User: Which surface of the target does this antibody Fv cover? The target is an HTH arsR-type domain-containing protein from Bacilli.

Target sequence: MKNEICEISCVHEDKVLLGKEKLQTEDISSLKSVFKILADENRLKIIYALSYEDELCVCDIAATIEATVATTSHHLLSLKKNGIVVSRKVGKLVYYSIKNDKFVQLLNSKLYLEDEVLV

Starting Fv: VH: EVQLVQSGAEVKKPGESLKISCKGSGYSSNKYAIGWVRQMPGKGLEWMGMIYSKESELYYSEKFKVQVTISADKSISTAYLQWSSLKASDTAMYYCARTEGGTDNAFEYWGQGTLVTVSS VL: DIVMTQTPLSLSVTPGQPASISCRSSQSLLFGDGLNYLHWYLQKPGQSPQLLIYEGSFRASGVPDRFSGSGSGTDFTLKISRVEAEDVGVYYCMQSFESPYTFGQGTKVEIK

Computed backbone of the complex, before any changes:
Amino acid sequence: MKNEICEISCVHEDKVLLGKEKLQTEDISSLKSVFKILADENRLKIIYALSYEDELCVCDIAATIEATVATTSHHLLSLKKNGIVVSRKVGKLVYYSIKNDKFVQLLNSKLYLEDEVLV
Amino acid sequence: EVQLVQSGAEVKKPGESLKISCKGSGYSSNKYAIGWVRQMPGKGLEWMGMIYSKESELYYSEKFKVQVTISADKSISTAYLQWSSLKASDTAMYYCARTEGGTDNAFEYWGQGTLVTVSS
Amino acid sequence: DIVMTQTPLSLSVTPGQPASISCRSSQSLLFGDGLNYLHWYLQKPGQSPQLLIYEGSFRASGVPDRFSGSGSGTDFTLKISRVEAEDVGVYYCMQSFESPYTFGQGTKVEIK
Repeated sequence: MKNEICEISCVHEDKVLLGKEKLQTEDISSLKSVFKILADENRLKIIYALSYEDELCVCDIAATIEATVATTSHHLLSLKKNGIVVSRKVGKLVYYSIKNDKFVQLLNSKLYLEDEVLV
Repeated sequence: EVQLVQSGAEVKKPGESLKISCKGSGYSSNKYAIGWVRQMPGKGLEWMGMIYSKESELYYSEKFKVQVTISADKSISTAYLQWSSLKASDTAMYYCARTEGGTDNAFEYWGQGTLVTVSS
Repeated sequence: DIVMTQTPLSLSVTPGQPASISCRSSQSLLFGDGLNYLHWYLQKPGQSPQLLIYEGSFRASGVPDRFSGSGSGTDFTLKISRVEAEDVGVYYCMQSFESPYTFGQGTKVEIK
């Protein structure tokens, strides 16, 4: 005779196992790092400035966001290292552009979500 | 996806002119440069020069500046390397190579090479 | 012109063992943007060169993580943590800091 034990906790093992398998295929740590780098006012300003132009040189970006060239370059290098922007050097000028427009699309979509998260 | 297809091998005599081509395919922006790289038989790589697509700016190695002309036709995504008067010392493999937005200071894409043989 | 010097000029490596190639430039390749304009290529026998590492330490798309680049300024290193048979060929460093761009002499890597 087999005895089945019903526990108070309602863990659904098939759903949990599926969830664990999907989490193992996701690089959550890398995703966290991307959001962490985007959680900065100057870096967001840079991304928005770049979203309206095909590309911008560092001096123009600095002027647009009203920061020094040194500060702007520091943020741009951080964005480049995290795969958000790309750069190209033509002579002495360095131009930046957004690597993937999906970041811009995400930011624009978030503006519509603000109305639902005001509380 | 980006591919560079170069024109075929050439056998020439000294004093003849030659224009070889490098045709790009695959959709991309105009934010790239096409460079030409020479490899003499059994030797290393030598950068000859490059052309920026967007700016139309040309850069040459001094060694090659008088010997070759680099040009491009953007309407057909094709870059060219041209000699007005070939020398036997021009016998080499010639590669075209392209920068890309994320590596635009490095040559991410390379053509298959064009072997140029100049013999009397 | 910036002179690029590679050492060694040839390597014979047992499969599965590490390999290291040095590239030294005659002047700093560190630009005002904080990036080193130094790149690594592999030319396998009978093939066109292919990009491995760009701007000193960034891996190109599709390049295995056993390849890594390090260094700054004038001294750069390419490391292969575990050499495989497909890694045979000639490795070149190249600077794009200023025109004319220049390559190192090449390092031939063979399996013994």

Model: It covers two strands and the turn between them, roughly target V86 to S97, along with the acidic pair D54 and E55 and a helix bearing L77 and K80. Numbering is sequential along each chain, not by an antibody scheme. The structures are models, and every effect on binding is computed rather than measured.

User: What does heavy-chain K31R with light-chain L35I do?

Model: Predicted affinity holds level, so the start remains the running best. Arginine keeps the salt bridge to target D54 but loses lysine's hydrogen bonds to that residue's backbone and to target S97. Isoleucine still meets target L77, though no longer K80.

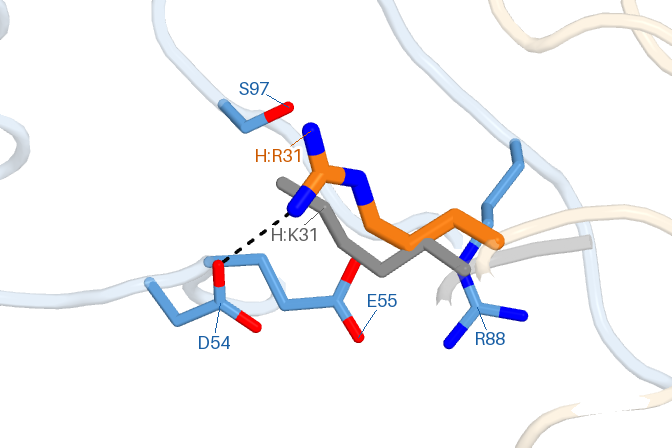
Heavy-chain K31R near target D54, E55, R88 and S97, with the old side chain gray, the new one orange and target residues blue. Only one of the repeated predictions is pictured each time, with dashes for its possible hydrogen bonds; the text counts only contacts that most of the models share.

User: And light-chain G32Y?

Model: Predicted affinity rises, making this the running best. Glycine has no stable contact, whereas tyrosine lies against target V58, V69 and V94 and hydrogen-bonds to the backbone of K92 and V94. The backbone of light-chain S96 also gains a bond to target K89. Replacing flexible glycine may steady CDR-L1 while adding contact surface.

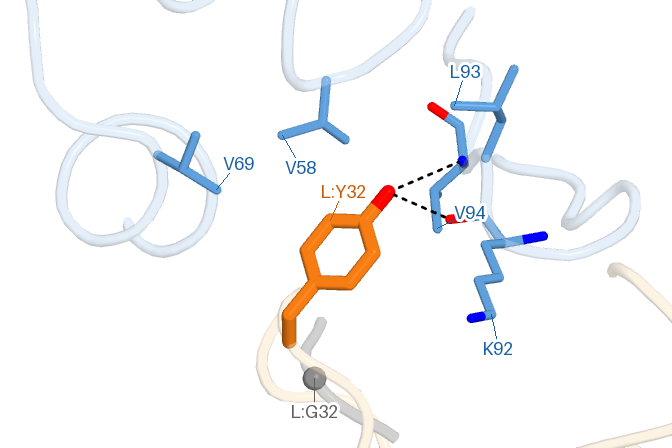
Light-chain G32Y with target V58, V69, K92 and V94.

User: What about light-chain F58D?

Model: It raises predicted affinity and is carried forward. Phenylalanine in this CDR-L2 position rests on target K81, while aspartate has no lasting partner, so direct contacts do not explain the gain.

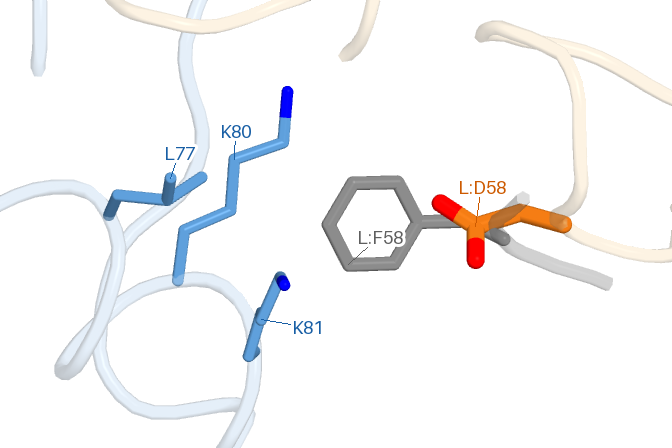
Light-chain F58D with target L77, K80 and K81.

User: How does heavy-chain N105V with light-chain F31L fare?

Model: Predicted affinity falls sharply, and both are dropped. Valine's side chain cannot make asparagine's hydrogen bond to the target K89 backbone. Leucine reaches only target K89, where phenylalanine also covers K92 and V94. Either loss could matter, and this variant cannot separate them.

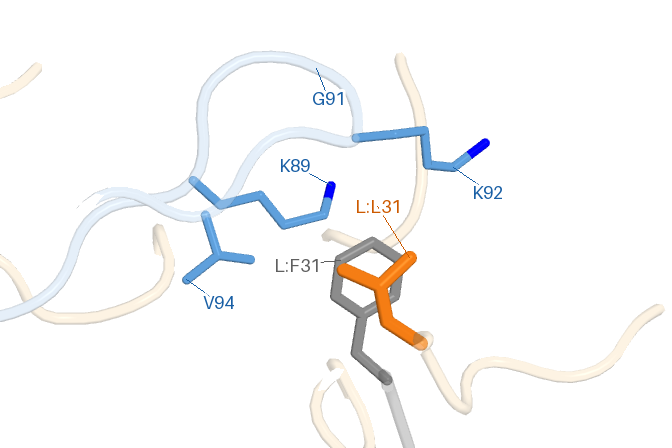
Light-chain F31L with target K89, G91, K92 and V94.

User: What happens with heavy-chain G102L?

Model: There is a large fall in predicted affinity. Glycine in this CDR-H3 position only grazes target V86, and the leucine variant cannot be placed reliably on the target. Leucine may fit poorly here, but there are no dependable contacts to confirm that.

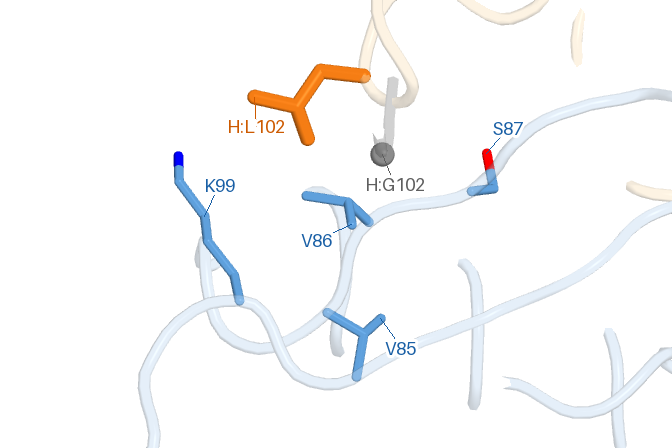
Heavy-chain G102L laid onto the earlier design's pose, with target V85, V86, S87 and K99.

User: And heavy-chain G101I/G102N?

Model: Predicted affinity rises, and the pair joins the running best. Isoleucine lies along target V86, S87 and R88, where glycine has no stable contact. Asparagine packs against target K80 and V86, hydrogen-bonds to K80, and bonds to the S87 backbone through both its side chain and its backbone. Heavy-chain Y59 also meets target G91. CDR-H3 seems to pair with the strand's edge, though neither change can take sole credit.

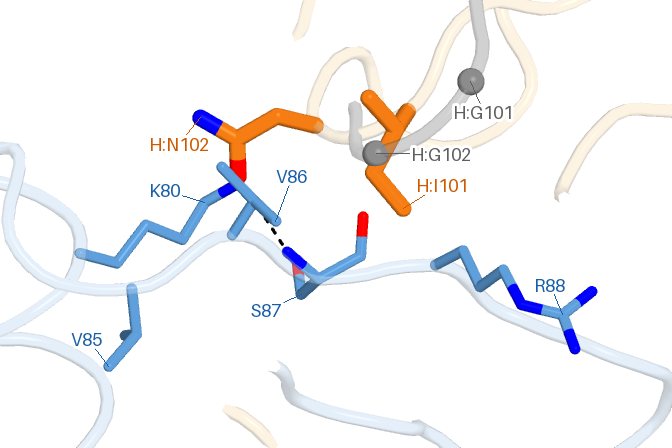
Heavy-chain G101I/G102N, with the old binder laid onto the new pose, beside target K80, V86, S87 and R88.

User: What does heavy-chain N102Q do?

Model: Predicted affinity falls, so asparagine stays. Glutamine merely brushes target V86 and K99, without the hydrogen bonds to K80 and S87. It carries the same amide one carbon farther out, which suggests that reach matters as well as polarity.

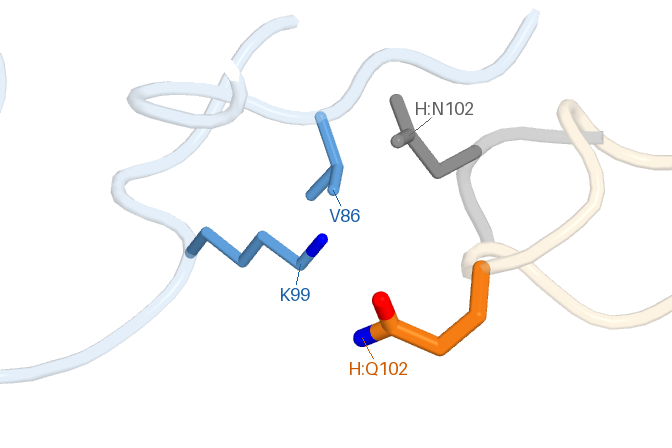
Heavy-chain N102Q, with the old binder laid onto the new pose, beside target V86 and K99.

User: How about light-chain S96Y?

Model: Predicted affinity falls steeply. This CDR-L3 position loses its backbone hydrogen bond to target K89. Heavy-chain N102 also loses its bond to target K80, its packing on V86 and its backbone pairing with S87. Despite new contacts from heavy-chain K54 and N105, the bulky ring probably disturbs the neighboring loops.

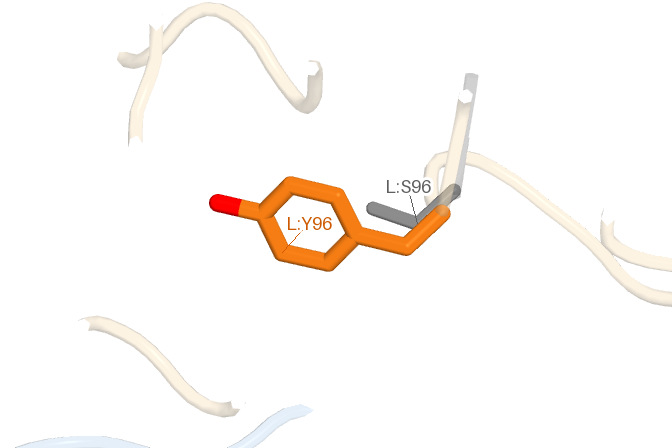
Light-chain S96Y, with no target residue close enough to draw.

User: And heavy-chain D104G?

Model: A rise in predicted affinity makes this the running best. Aspartate's salt bridge to target K80 disappears, and the backbone of heavy-chain N102 gains a hydrogen bond to that lysine. Heavy-chain I101 slips off target S87, and light-chain Y32 off target V58. Glycine may let CDR-H3 settle into a shape worth more than the lost contacts.

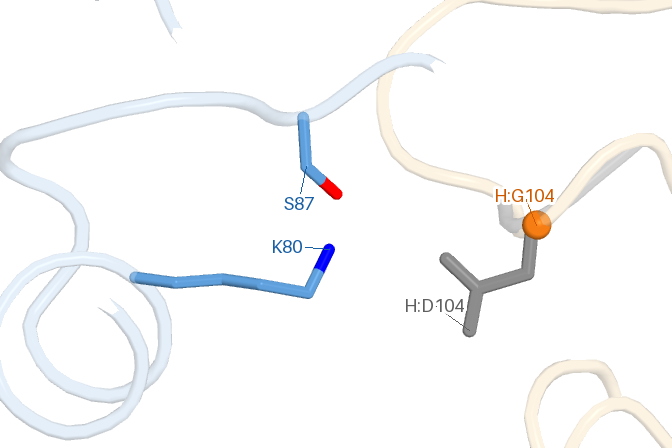
Heavy-chain D104G with target K80 and S87.

User: What comes of light-chain L35V?

Model: Predicted affinity is about the same, and leucine stays. It rests against target L77 and K80, which the shorter valine only skims. Heavy-chain N102 loses its backbone bond to target K80 while light-chain Y32 regains target V58, perhaps offsetting the losses.

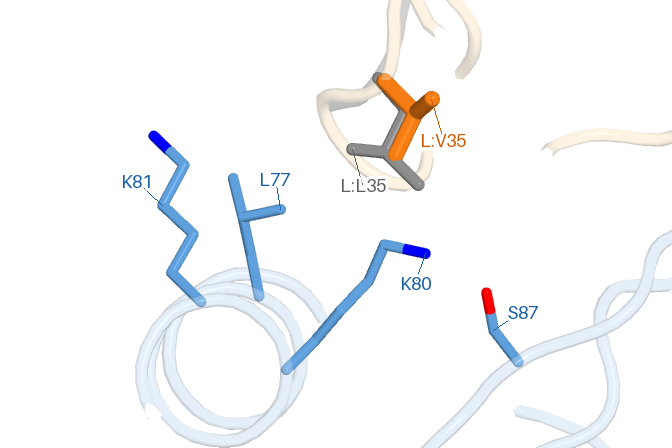
Light-chain L35V with target L77, K80, K81 and S87.

User: And light-chain D58W?

Model: Predicted affinity hardly moves, so aspartate is retained. Tryptophan adds packing against target K81 where aspartate has none. Since the earlier phenylalanine also touches that lysine, contact with it seems a poor guide to the outcome.

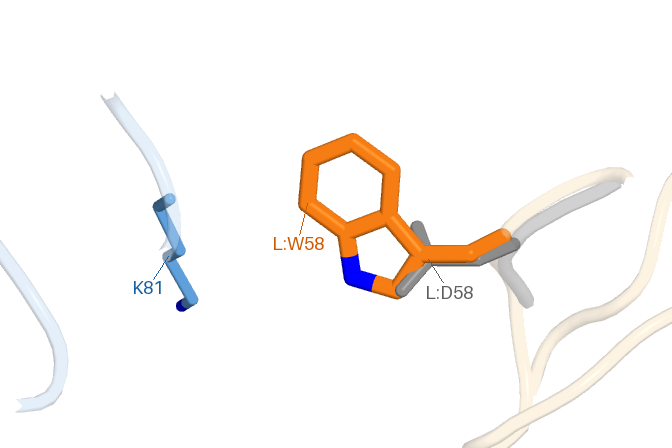
Light-chain D58W with target K81.

User: What about heavy-chain Y52W with light-chain Y37R?

Model: Predicted affinity falls a long way. Tryptophan packs against target K89 and V90 but lacks tyrosine's hydrogen bond to the K89 backbone. Arginine still touches target K89, now placing positive charge beside a lysine. Heavy-chain I101 also loses target R88. The missing bond and the like charges are both plausible causes, and neither is isolated.

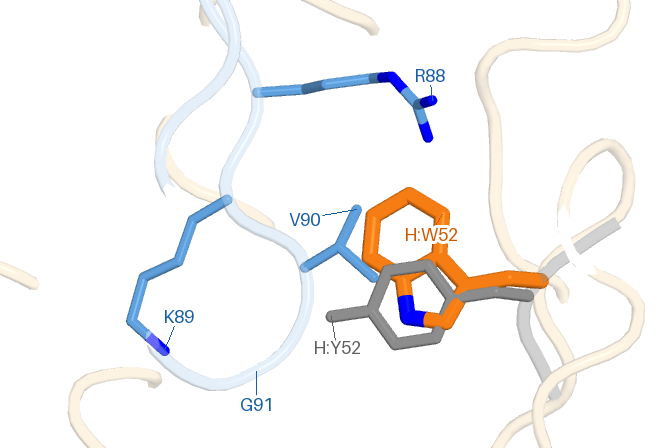
Heavy-chain Y52W with target R88, K89, V90 and G91.

User: How does light-chain D33H fare?

Model: It brings a steep fall in predicted affinity. Aspartate sits against target V94, while histidine finds no stable contact. Nearby, light-chain F31 loses target K89 and K92. A small, acidic residue may help position CDR-L1 against this lysine-bearing turn.

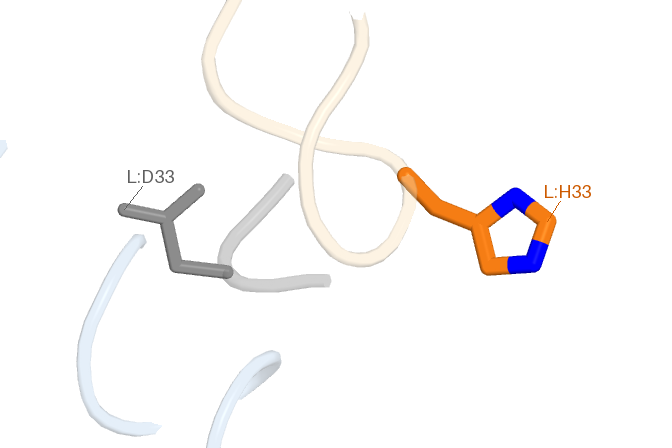
Light-chain D33H, with the old binder laid onto the new pose and no target residue close enough to draw.

User: And heavy-chain Y59L with light-chain Y32T?

Model: Predicted affinity stays level, and neither is kept. Leucine loses the contact with target G91. Threonine just grazes target S73, giving up tyrosine's bonds to the K92 and V94 backbone. Heavy-chain Y52 and light-chain S96 also lose their bonds to target K89. The contacts do not explain why so much loss costs so little.

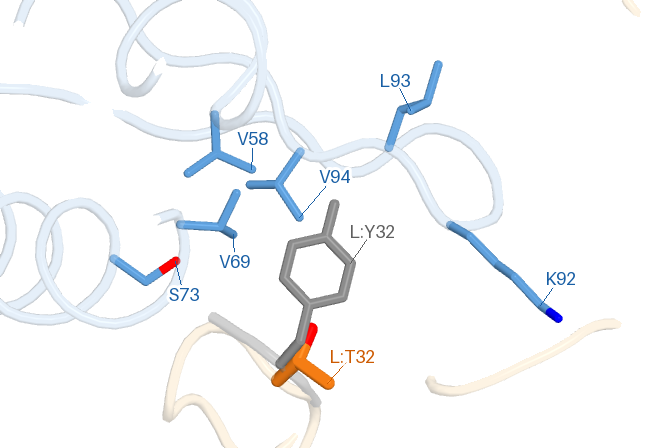
Light-chain Y32T with target V58, V69, S73, K92 and V94.

User: What does light-chain Y32F do?

Model: It leaves predicted affinity essentially unchanged, so tyrosine remains. Phenylalanine lacks the hydrogen bonds to target K92 and V94 but covers V58, V69 and V94. Those bonds appear dispensable, or replaceable by nonpolar packing.

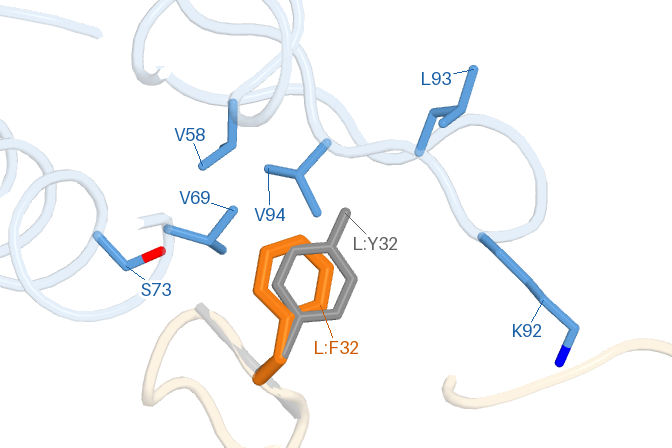
Light-chain Y32F with target V58, V69, K92 and V94.

User: How about heavy-chain N105Y?

Model: Predicted affinity falls heavily. Asparagine hydrogen-bonds to the target K89 backbone, whereas the tyrosine variant has no trustworthy modelled placement. Together with the earlier variant containing valine, this suggests a need for a small polar side chain.

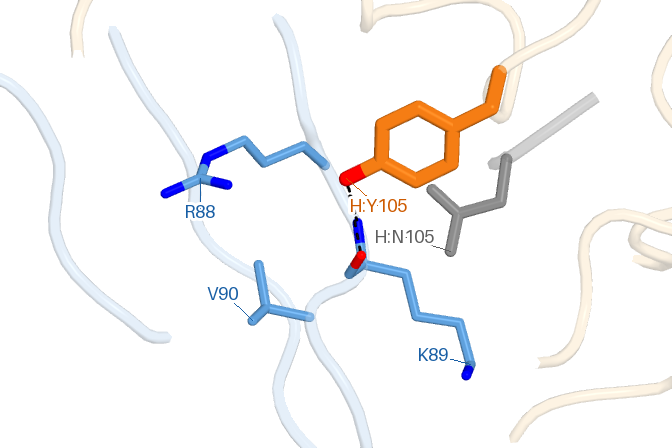
Heavy-chain N105Y with target R88, K89 and V90.

User: And light-chain F31W/F97M?

Model: There is no clear shift in predicted affinity, and the running best stands. Tryptophan keeps target K89 and K92 but loses V94, while light-chain Y32 picks up target V58 and V69. Methionine preserves the bond to target K89, presumably because it comes from the binder's backbone.

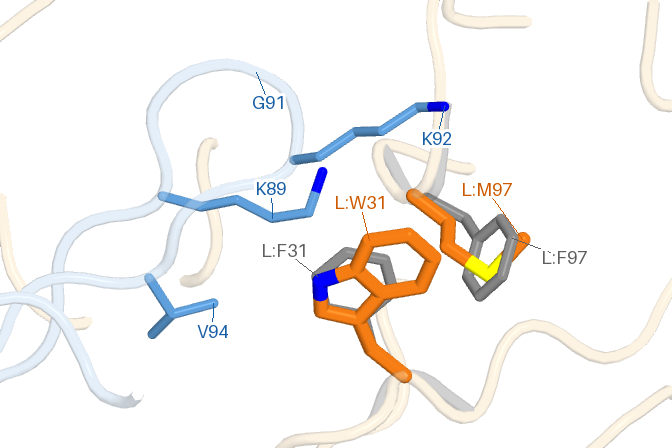
Light-chain F31W/F97M with target K89, G91, K92 and V94.

User: Which design is best overall?

Model: It is the one carrying heavy-chain G101I/G102N/D104G and light-chain G32Y/F58D. Its predicted affinity is far above the start's, and its interface is modelled with confidence.

Final Fv: VH: EVQLVQSGAEVKKPGESLKISCKGSGYSSNKYAIGWVRQMPGKGLEWMGMIYSKESELYYSEKFKVQVTISADKSISTAYLQWSSLKASDTAMYYCARTEINTGNAFEYWGQGTLVTVSS VL: DIVMTQTPLSLSVTPGQPASISCRSSQSLLFYDGLNYLHWYLQKPGQSPQLLIYEGSDRASGVPDRFSGSGSGTDFTLKISRVEAEDVGVYYCMQSFESPYTFGQGTKVEIK

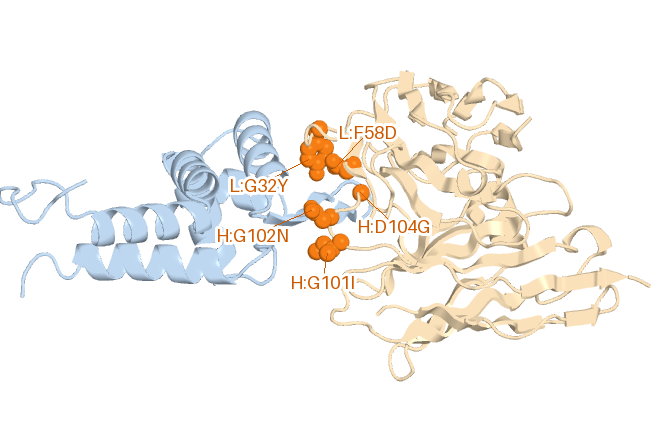
The whole final complex, with the target pale blue, the binder pale orange and side chains that differ from the start as orange spheres.

User: What does this target want from a binder?

Model: The predictions favor hydrogen bonds to the exposed backbone of target S87 and K89, surrounded by packing. In the heavy chain, that means short amides at N102 and N105, nonpolar I101 alongside, and flexible glycine at 104. Heavy-chain Y52 adds another bond to that backbone, while heavy-chain K31, K54 and E55 supply opposite charges for the target's D54, E55 and R88 patch.

In the light chain, they favor aromatic residues at 31 and 37 around target K89, though the evidence comes from paired changes. They also favor small light-chain D33 and S96, and tyrosine or phenylalanine over glycine at 32. Light-chain 35 tolerates other branched nonpolar residues, and 58 does about as well with tryptophan as with aspartate.

The changes to avoid are leucine or glutamine at heavy-chain 102, tyrosine at heavy-chain 105 or light-chain 96, and histidine at light-chain 33. Extra contact alone does not reliably raise predicted affinity, and side chains sized to fit along the target strand seem to matter more.